Researcher: The target is a Rieske domain-containing protein from Gemmatimonadota, with the sequence: MSFEKTIGIDELEDRTPRAVVLADGTPVCLVRAGSTVYALLDRCSHAEFPMSEGDVVDDVVIECPLHGAQFDLRDGRALEPPADEPLVMCDVRIEQGTVYVRPPA

The starting minibinder is: RILHEVPKEAIVEVFDFLVGRLLPRALAGRLGEEDVEFAERYSVARLGVSRAEARRYAERIRAFVERRARKILAQ

The two are predicted to dock like this:
């Protein structure tokens, strides 16, 4: 898989999840934390609901809006029930202020 | 980690009930300690967890509800 251009980092509000859709229709959630951007497939592993509708809490924890499942943005690991499977994280590159995303194969 | 031995389906049912009950109170600016105490007691009764675990979970529900209410009111 190759990196795909998405949006500018300046379009992301700090610690506010943002949905983008890749060319093949894959929904991705972007989260800016300072100069870092995390990317994940935009669905909660516990339910098929967009993680981009949730909140970032406790610095780099993302919380599902349906049932409060919590995950670590750094690696997608499940932190609080009902989460038990990790989120699917995407690779991120930032070049000249533009966010590029590569989902896992 | 809170509630790791409780079936996740039970957690989902309790979460839905508590949020449904507490969110209107948060929107009205009336969410308080009595609501956390209610959530604690309900969680003990429905999940069979210790009072200490239930209290920690109730505080997480309160925080979730407060965040949701702020988001709604900011629209």

Modeller: Nothing here is measured in an assay; all structures and effects on binding are model predictions.

Researcher: What happens if the binder changes from I to V at position 11, R to K at 60, F to L at 64 and R to N at 67?

Modeller: The modelled interaction gets weaker. Originally, binder I11 rests against target P81, and F64 against target E63, P65 and G68. Binder R60 and R67 form salt bridges with target E80 and E63, respectively. The variant cannot be placed reliably, so its new contacts are unknown.

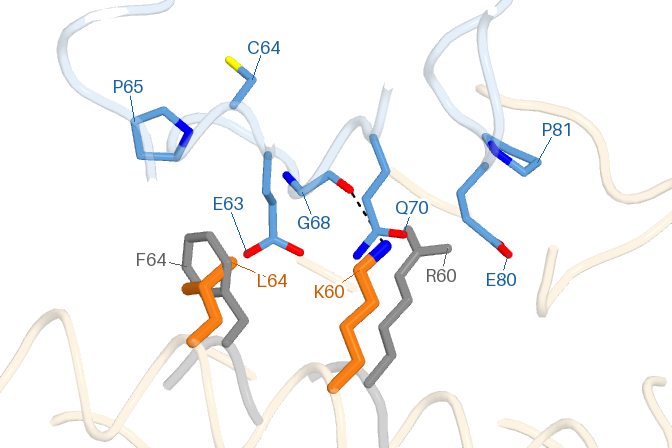
R to K at position 60 and F to L at 64 near target P65 and E80, with old side chains gray, new ones orange and target residues blue. Here and below, any dashes link polar atoms that lie close in one sampled model; the text goes by what most predictions agree on, which may be fewer bonds.

Researcher: What about L to W at position 3, F to Y at 64, R to K at 67 and R to Y at 68?

Modeller: That variant is inferior by the score, and its placement is uncertain. Binder L3 only grazes target P81, while binder R68 hydrogen-bonds to the backbone of target P65. Tyrosine may be unable to reproduce that bond, though any of the mutations could be responsible.

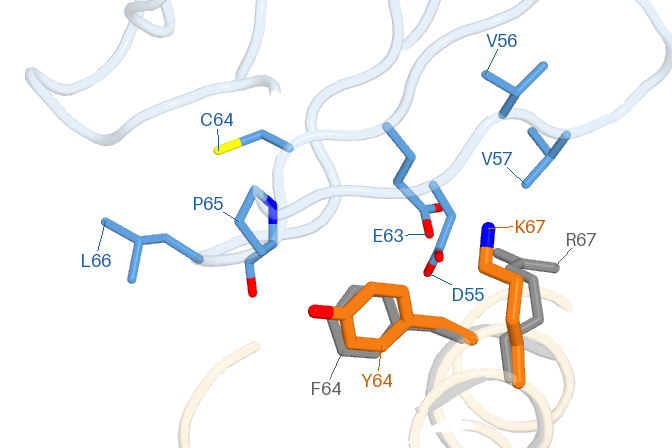
F to Y at position 64 and R to K at 67, overlaid on the parent's pose near target E63 and P65.

Researcher: And I to Y at position 2, F to M at 64, R to M at 67 and R to I at 68?

Modeller: Again the modelled interaction weakens, with no dependable pose. Binder I2 hardly reaches the target, but both arginines make polar contacts. Methionine and isoleucine side chains cannot supply the salt bridge to target E63 or the bond to target P65.

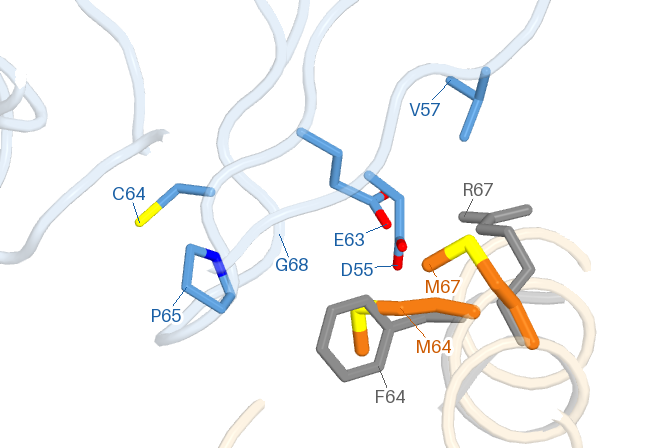
F to M at position 64 and R to M at 67, overlaid on the parent's pose near target V57, E63 and P65.

Researcher: Suppose we take K to W at position 8, R to Q at 60, R to V at 68 and K to A at 71?

Modeller: By the score, this is inferior. In the parent sequence, K8, R60 and K71 pair with target D84, E80 and D55, respectively. Removing positive charge opposite these acidic residues plausibly explains the decline, although the variant's position is unresolved.

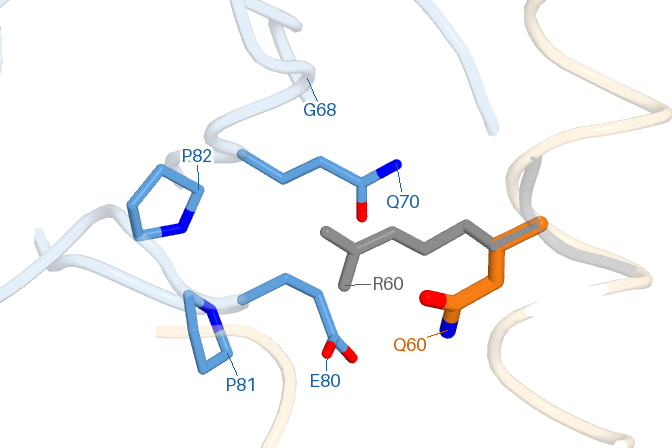
R to Q at position 60, overlaid on the parent's pose near target E80 and P81.

Researcher: How about R to Y at position 1, F to M at 15, D to N at 16 and R to K at 67?

Modeller: The modelled interaction is weaker. Binder R1 is peripheral, whereas F15 lies against target H67 and G68, and binder D16 hydrogen-bonds to that histidine. Losing the ring and the charge there may matter, but the pose is too uncertain to tell.

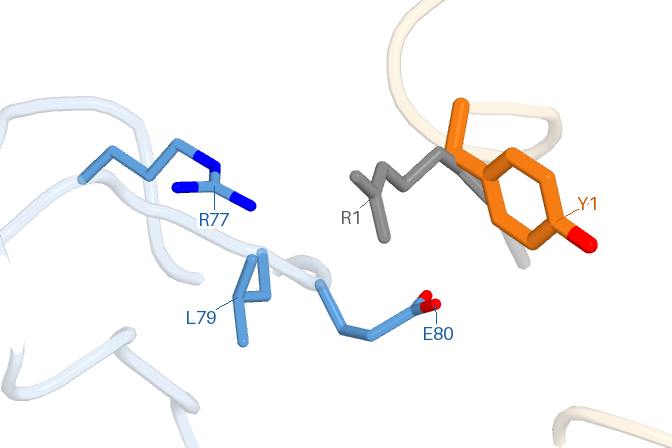
R to Y at position 1 near target L79 and E80.

Researcher: What follows from K to D at position 8, D to H at 16, R to S at 67 and K to S at 71?

Modeller: A weaker modelled interaction, without a trustworthy pose. Aspartate at binder position 8 could repel the lysine's former partner, target D84. The serines are short and uncharged, so they cannot replace the salt bridges to target E63 and D55.

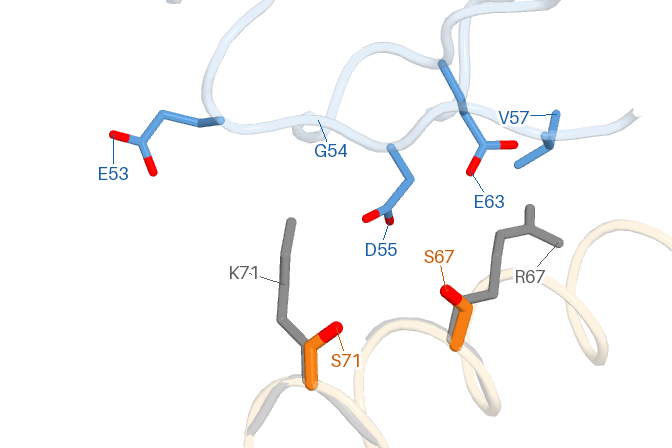
R to S at position 67 and K to S at 71, overlaid on the parent's pose near target D55 and E63.

Researcher: Consider K to L at position 8, F to I at 15, R to M at 60 and R to I at 68.

Modeller: This variant is also inferior by the score. Its docking is unclear, but hydrophobic side chains cannot pair with target D84 and E80, or bond to the backbones of target P81 and P65, as the parent's basic residues do.

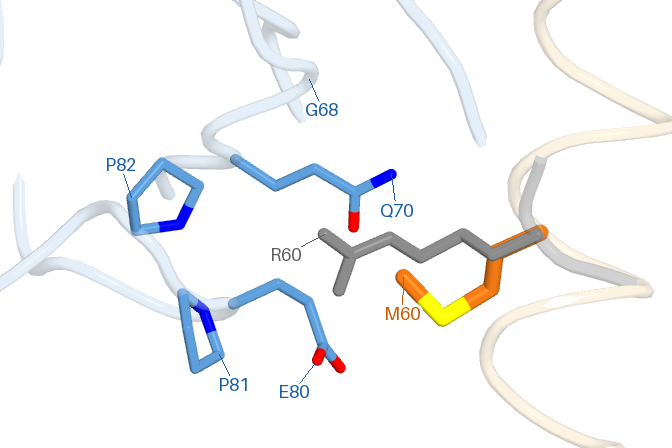
R to M at position 60, overlaid on the parent's pose near target E80 and P81.

Researcher: What about R to W at position 1, H to I at 4, V to S at 12 and F to T at 15?

Modeller: The modelled interaction weakens, and no reliable arrangement emerges. Binder R1 and H4 only skim the target, but V12 and F15 both lean on target H67, with V12 also meeting target P82. Smaller, polar replacements probably cover these rings less well.

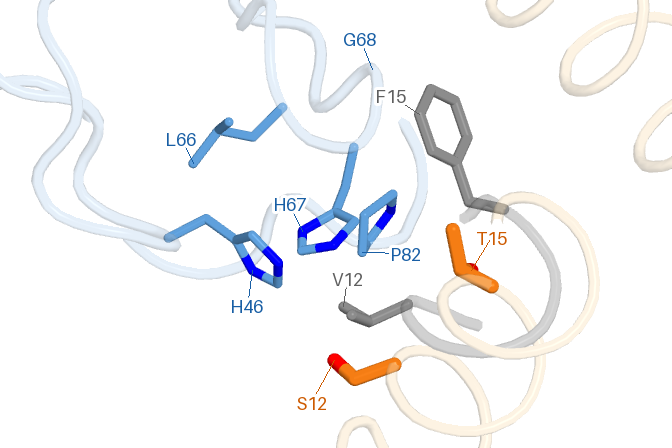
V to S at position 12 and F to T at 15 near target H67 and P82.

Researcher: And L to W at position 3, D to Y at 16, R to H at 60 and F to H at 64?

Modeller: It comes out inferior by the score, with its placement in doubt. Histidine is shorter than binder R60 and mostly neutral, so it may miss target E80. It is also more polar than binder F64, perhaps suiting target P65 less.

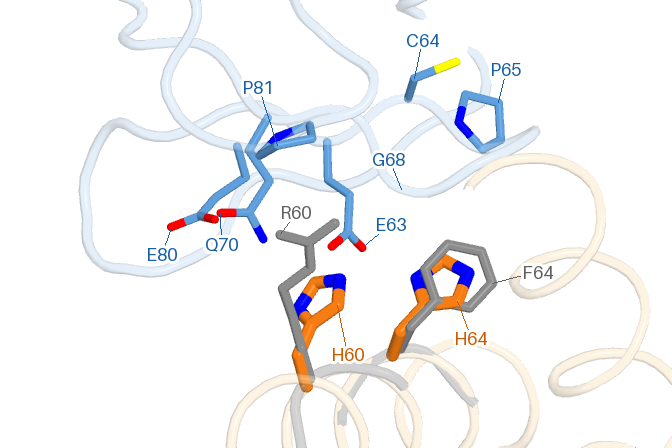
R to H at position 60 and F to H at 64, overlaid on the parent's pose near target P65 and E80.

Researcher: How does the binder fare with L to M at position 3, D to W at 16, R to S at 68 and K to R at 71?

Modeller: Its modelled interaction gets weaker, so the starting design remains the parent sequence. Position 71 keeps its charge, but bulky tryptophan may disrupt the bond to target H67, and serine may fall short of target P65. With no credible pose, these remain guesses.

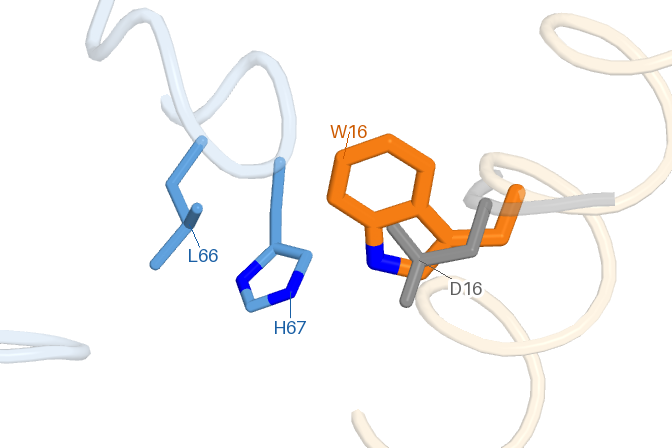
D to W at position 16 near target L66 and H67.

Researcher: What does Y to E at position 42 do alone?

Modeller: The modelled interaction gets much stronger, and this becomes the parent sequence. Neither residue, on the binder's second helix, makes a persistent target contact. Elsewhere, binder H4 gains a hydrogen bond to the backbone of target L79. The effect may be indirect, through how the helices sit, but the contacts do not explain its size.

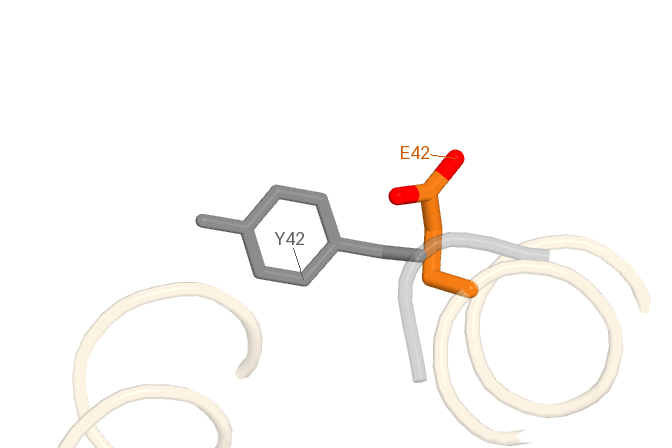
Y to E at position 42, with no target residue close enough to draw.

Researcher: From there, what about I to T at position 2, I to V at 11, R to E at 30 and A to R at 63?

Modeller: This variant is superior by the score and is carried forward. Binder V11 meets target P81 as isoleucine does, so a smaller hydrophobic residue seems sufficient. The other mutated positions have no lasting target contact before or after, and binder F15 loses its contact with target L66. Nothing here clearly accounts for the gain.

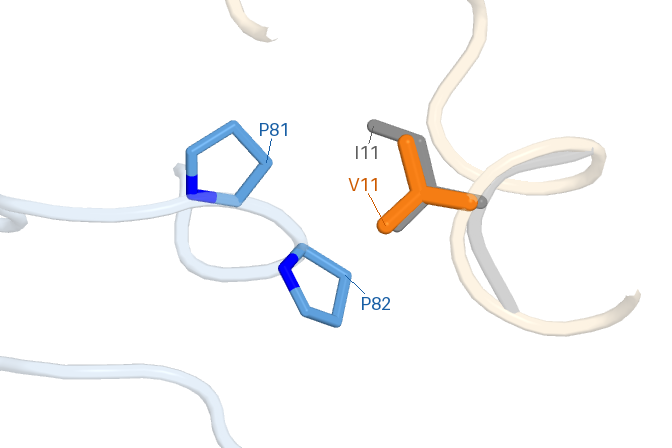
I to V at position 11 near target P81 and P82.

Researcher: Then L to Y at position 3, K to R at 8, V to T at 12 and R to L at 60?

Modeller: The modelled interaction becomes much weaker. Binder Y3 and T12 keep their predecessors' contacts, and R8 still pairs with target D84 but leaves target P82. Binder L60 touches target E80, yet loses arginine's salt bridge and its bonds to the backbones of target G68 and P81. Binder H4 and K71 lose backbone bonds too, and a new bridge from binder R56 to target E80 apparently cannot compensate. Position 60 is a likely contributor, though not isolated.

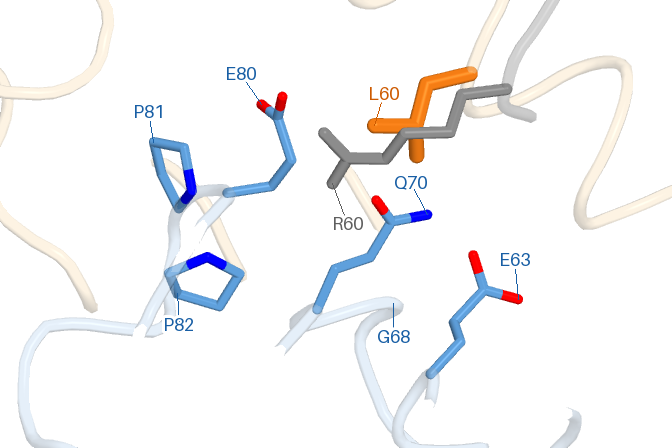
R to L at position 60 near target G68, E80 and P81.

Researcher: What about V to L at position 12, F to T at 15, R to L at 67 and K to Y at 71?

Modeller: It is far inferior by the score and cannot be docked with confidence. In the parent sequence, R67 bridges target D55 and E63, while K71 pairs with D55 and bonds to the backbones of target E53 and G54. Removing both charges probably hurts, as may altering the cover over target H67.

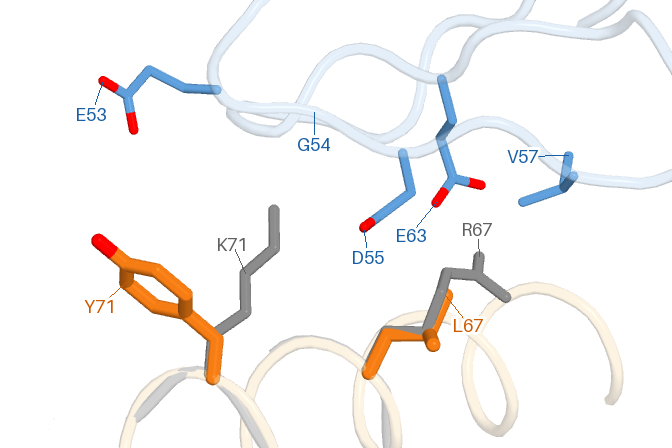
R to L at position 67 and K to Y at 71, overlaid on the parent's pose near target D55 and E63.

Researcher: And K to E at position 8, F to L at 15, R to L at 60 and R to N at 68?

Modeller: The modelled interaction weakens sharply, leaving the pose undetermined. Glutamate would put a like charge near target D84, and leucine again removes binder R60's polar contacts. Shorter residues at 15 and 68 may also lose their hold on target H67 and P65.

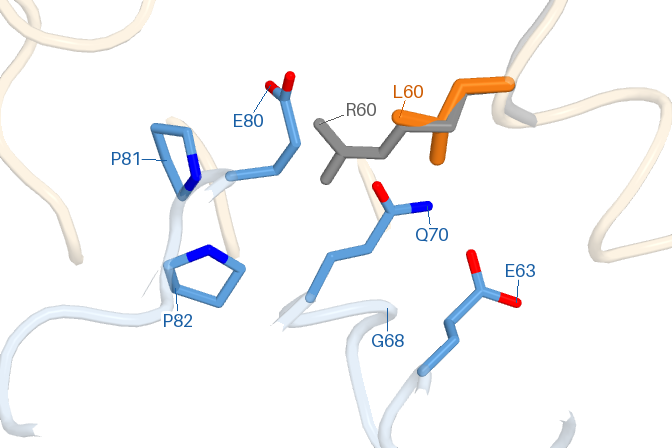
R to L at position 60, overlaid on the parent's pose near target E80 and P81.

Researcher: What happens with K to N at position 8, F to T at 17, L to I at 18 and S to T at 50?

Modeller: The modelled interaction gets stronger, giving a new parent sequence. Binder N8 gives up the salt bridge to target D84, but stays against target P82 and now hydrogen-bonds to its backbone. Binder R56 gains a bridge to target E80. The other mutated positions make no consistent target contact either way. Positive charge at 8 is evidently dispensable, though no single mutation can take the credit.

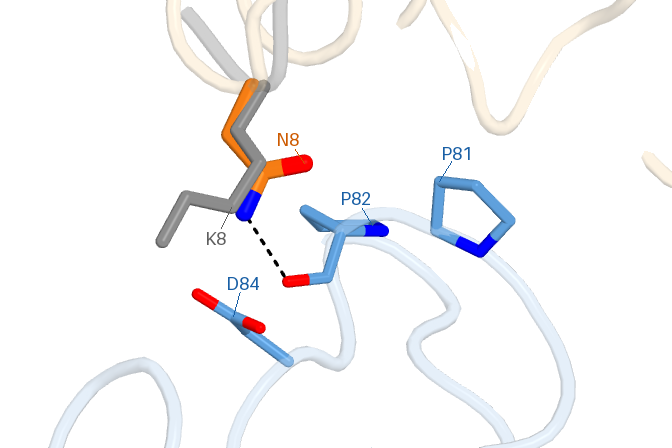
K to N at position 8 near target P82 and D84.

Researcher: What about L to G at position 3?

Modeller: That variant is far inferior by the score. Leucine in this binder loop now sits against target P81, which glycine scarcely reaches. Binder R56 loses its bridge to target E80, although binder N8 gains a hydrogen bond to target D84. Glycine removes hydrophobic surface and adds flexibility, and either could explain the drop.

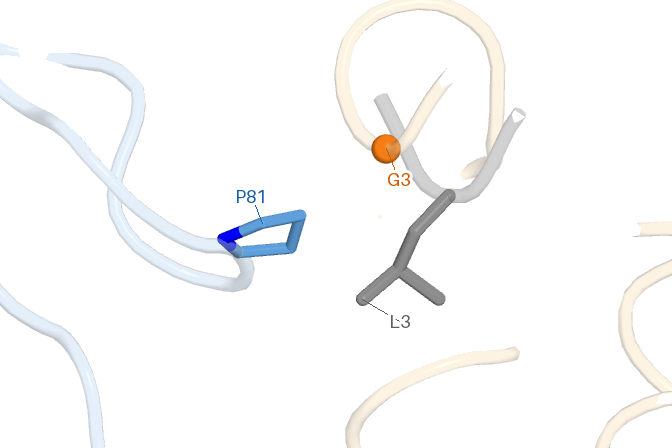
L to G at position 3 near target P81.

Researcher: And R to Y at position 60?

Modeller: The modelled interaction gets much weaker. Binder Y60 keeps the bond to target G68's backbone, touches target E80 and adds a hydrogen bond to target Q70. However, the salt bridge to E80 and the bond to target P81's backbone disappear. Binder H4 also loses target L79 and binder R67 its close fit against target D55, while binder N8 gains a bond to target D84. This lone mutation suggests that new neutral contacts cannot replace arginine's charge and bonding geometry.

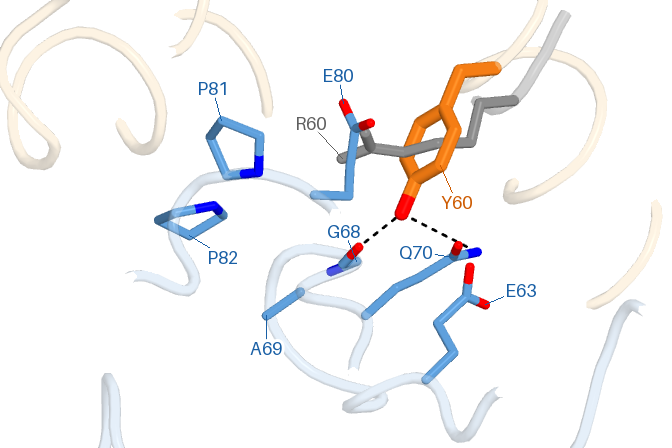
R to Y at position 60 near target G68, Q70 and E80.

Researcher: Which design is best overall?

Modeller: The one completed by the group including K to N at position 8. It is far superior to the start by the score, with a confidently predicted interface. Its sequence is: RTLHEVPNEAVVEVFDTIVGRLLPRALAGELGEEDVEFAERESVARLGVTRAEARRYAERIRRFVERRARKILAQ

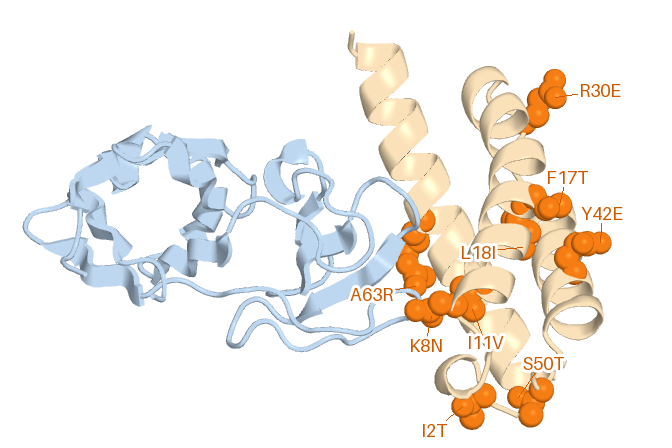
The whole final complex, with the target pale blue, the binder pale orange and side chains that differ from the start as orange spheres.

Researcher: What does this target want from a binder?

Modeller: The predictions favor basic residues along the binder's third helix: R56 and R60 facing target E80, R67 facing target E63, and K71 facing target D55. They also favor hydrophobic cover, with binder L3 and V11 on target P81, V12 and F15 on target H67, and F64 on target P65 and G68. Hydrogen bonds complete the fit, from binder H4 and N8 to the backbones of target L79 and P82, and from binder D16 to target H67.

Single mutations give the clearest evidence, favoring arginine over tyrosine at binder position 60, leucine over glycine at 3, and glutamate over tyrosine at 42, away from the interface. More tentatively, since these changes come in groups, the predictions argue against stripping the third helix's positive charges, shrinking F15 or placing an acidic residue at 8.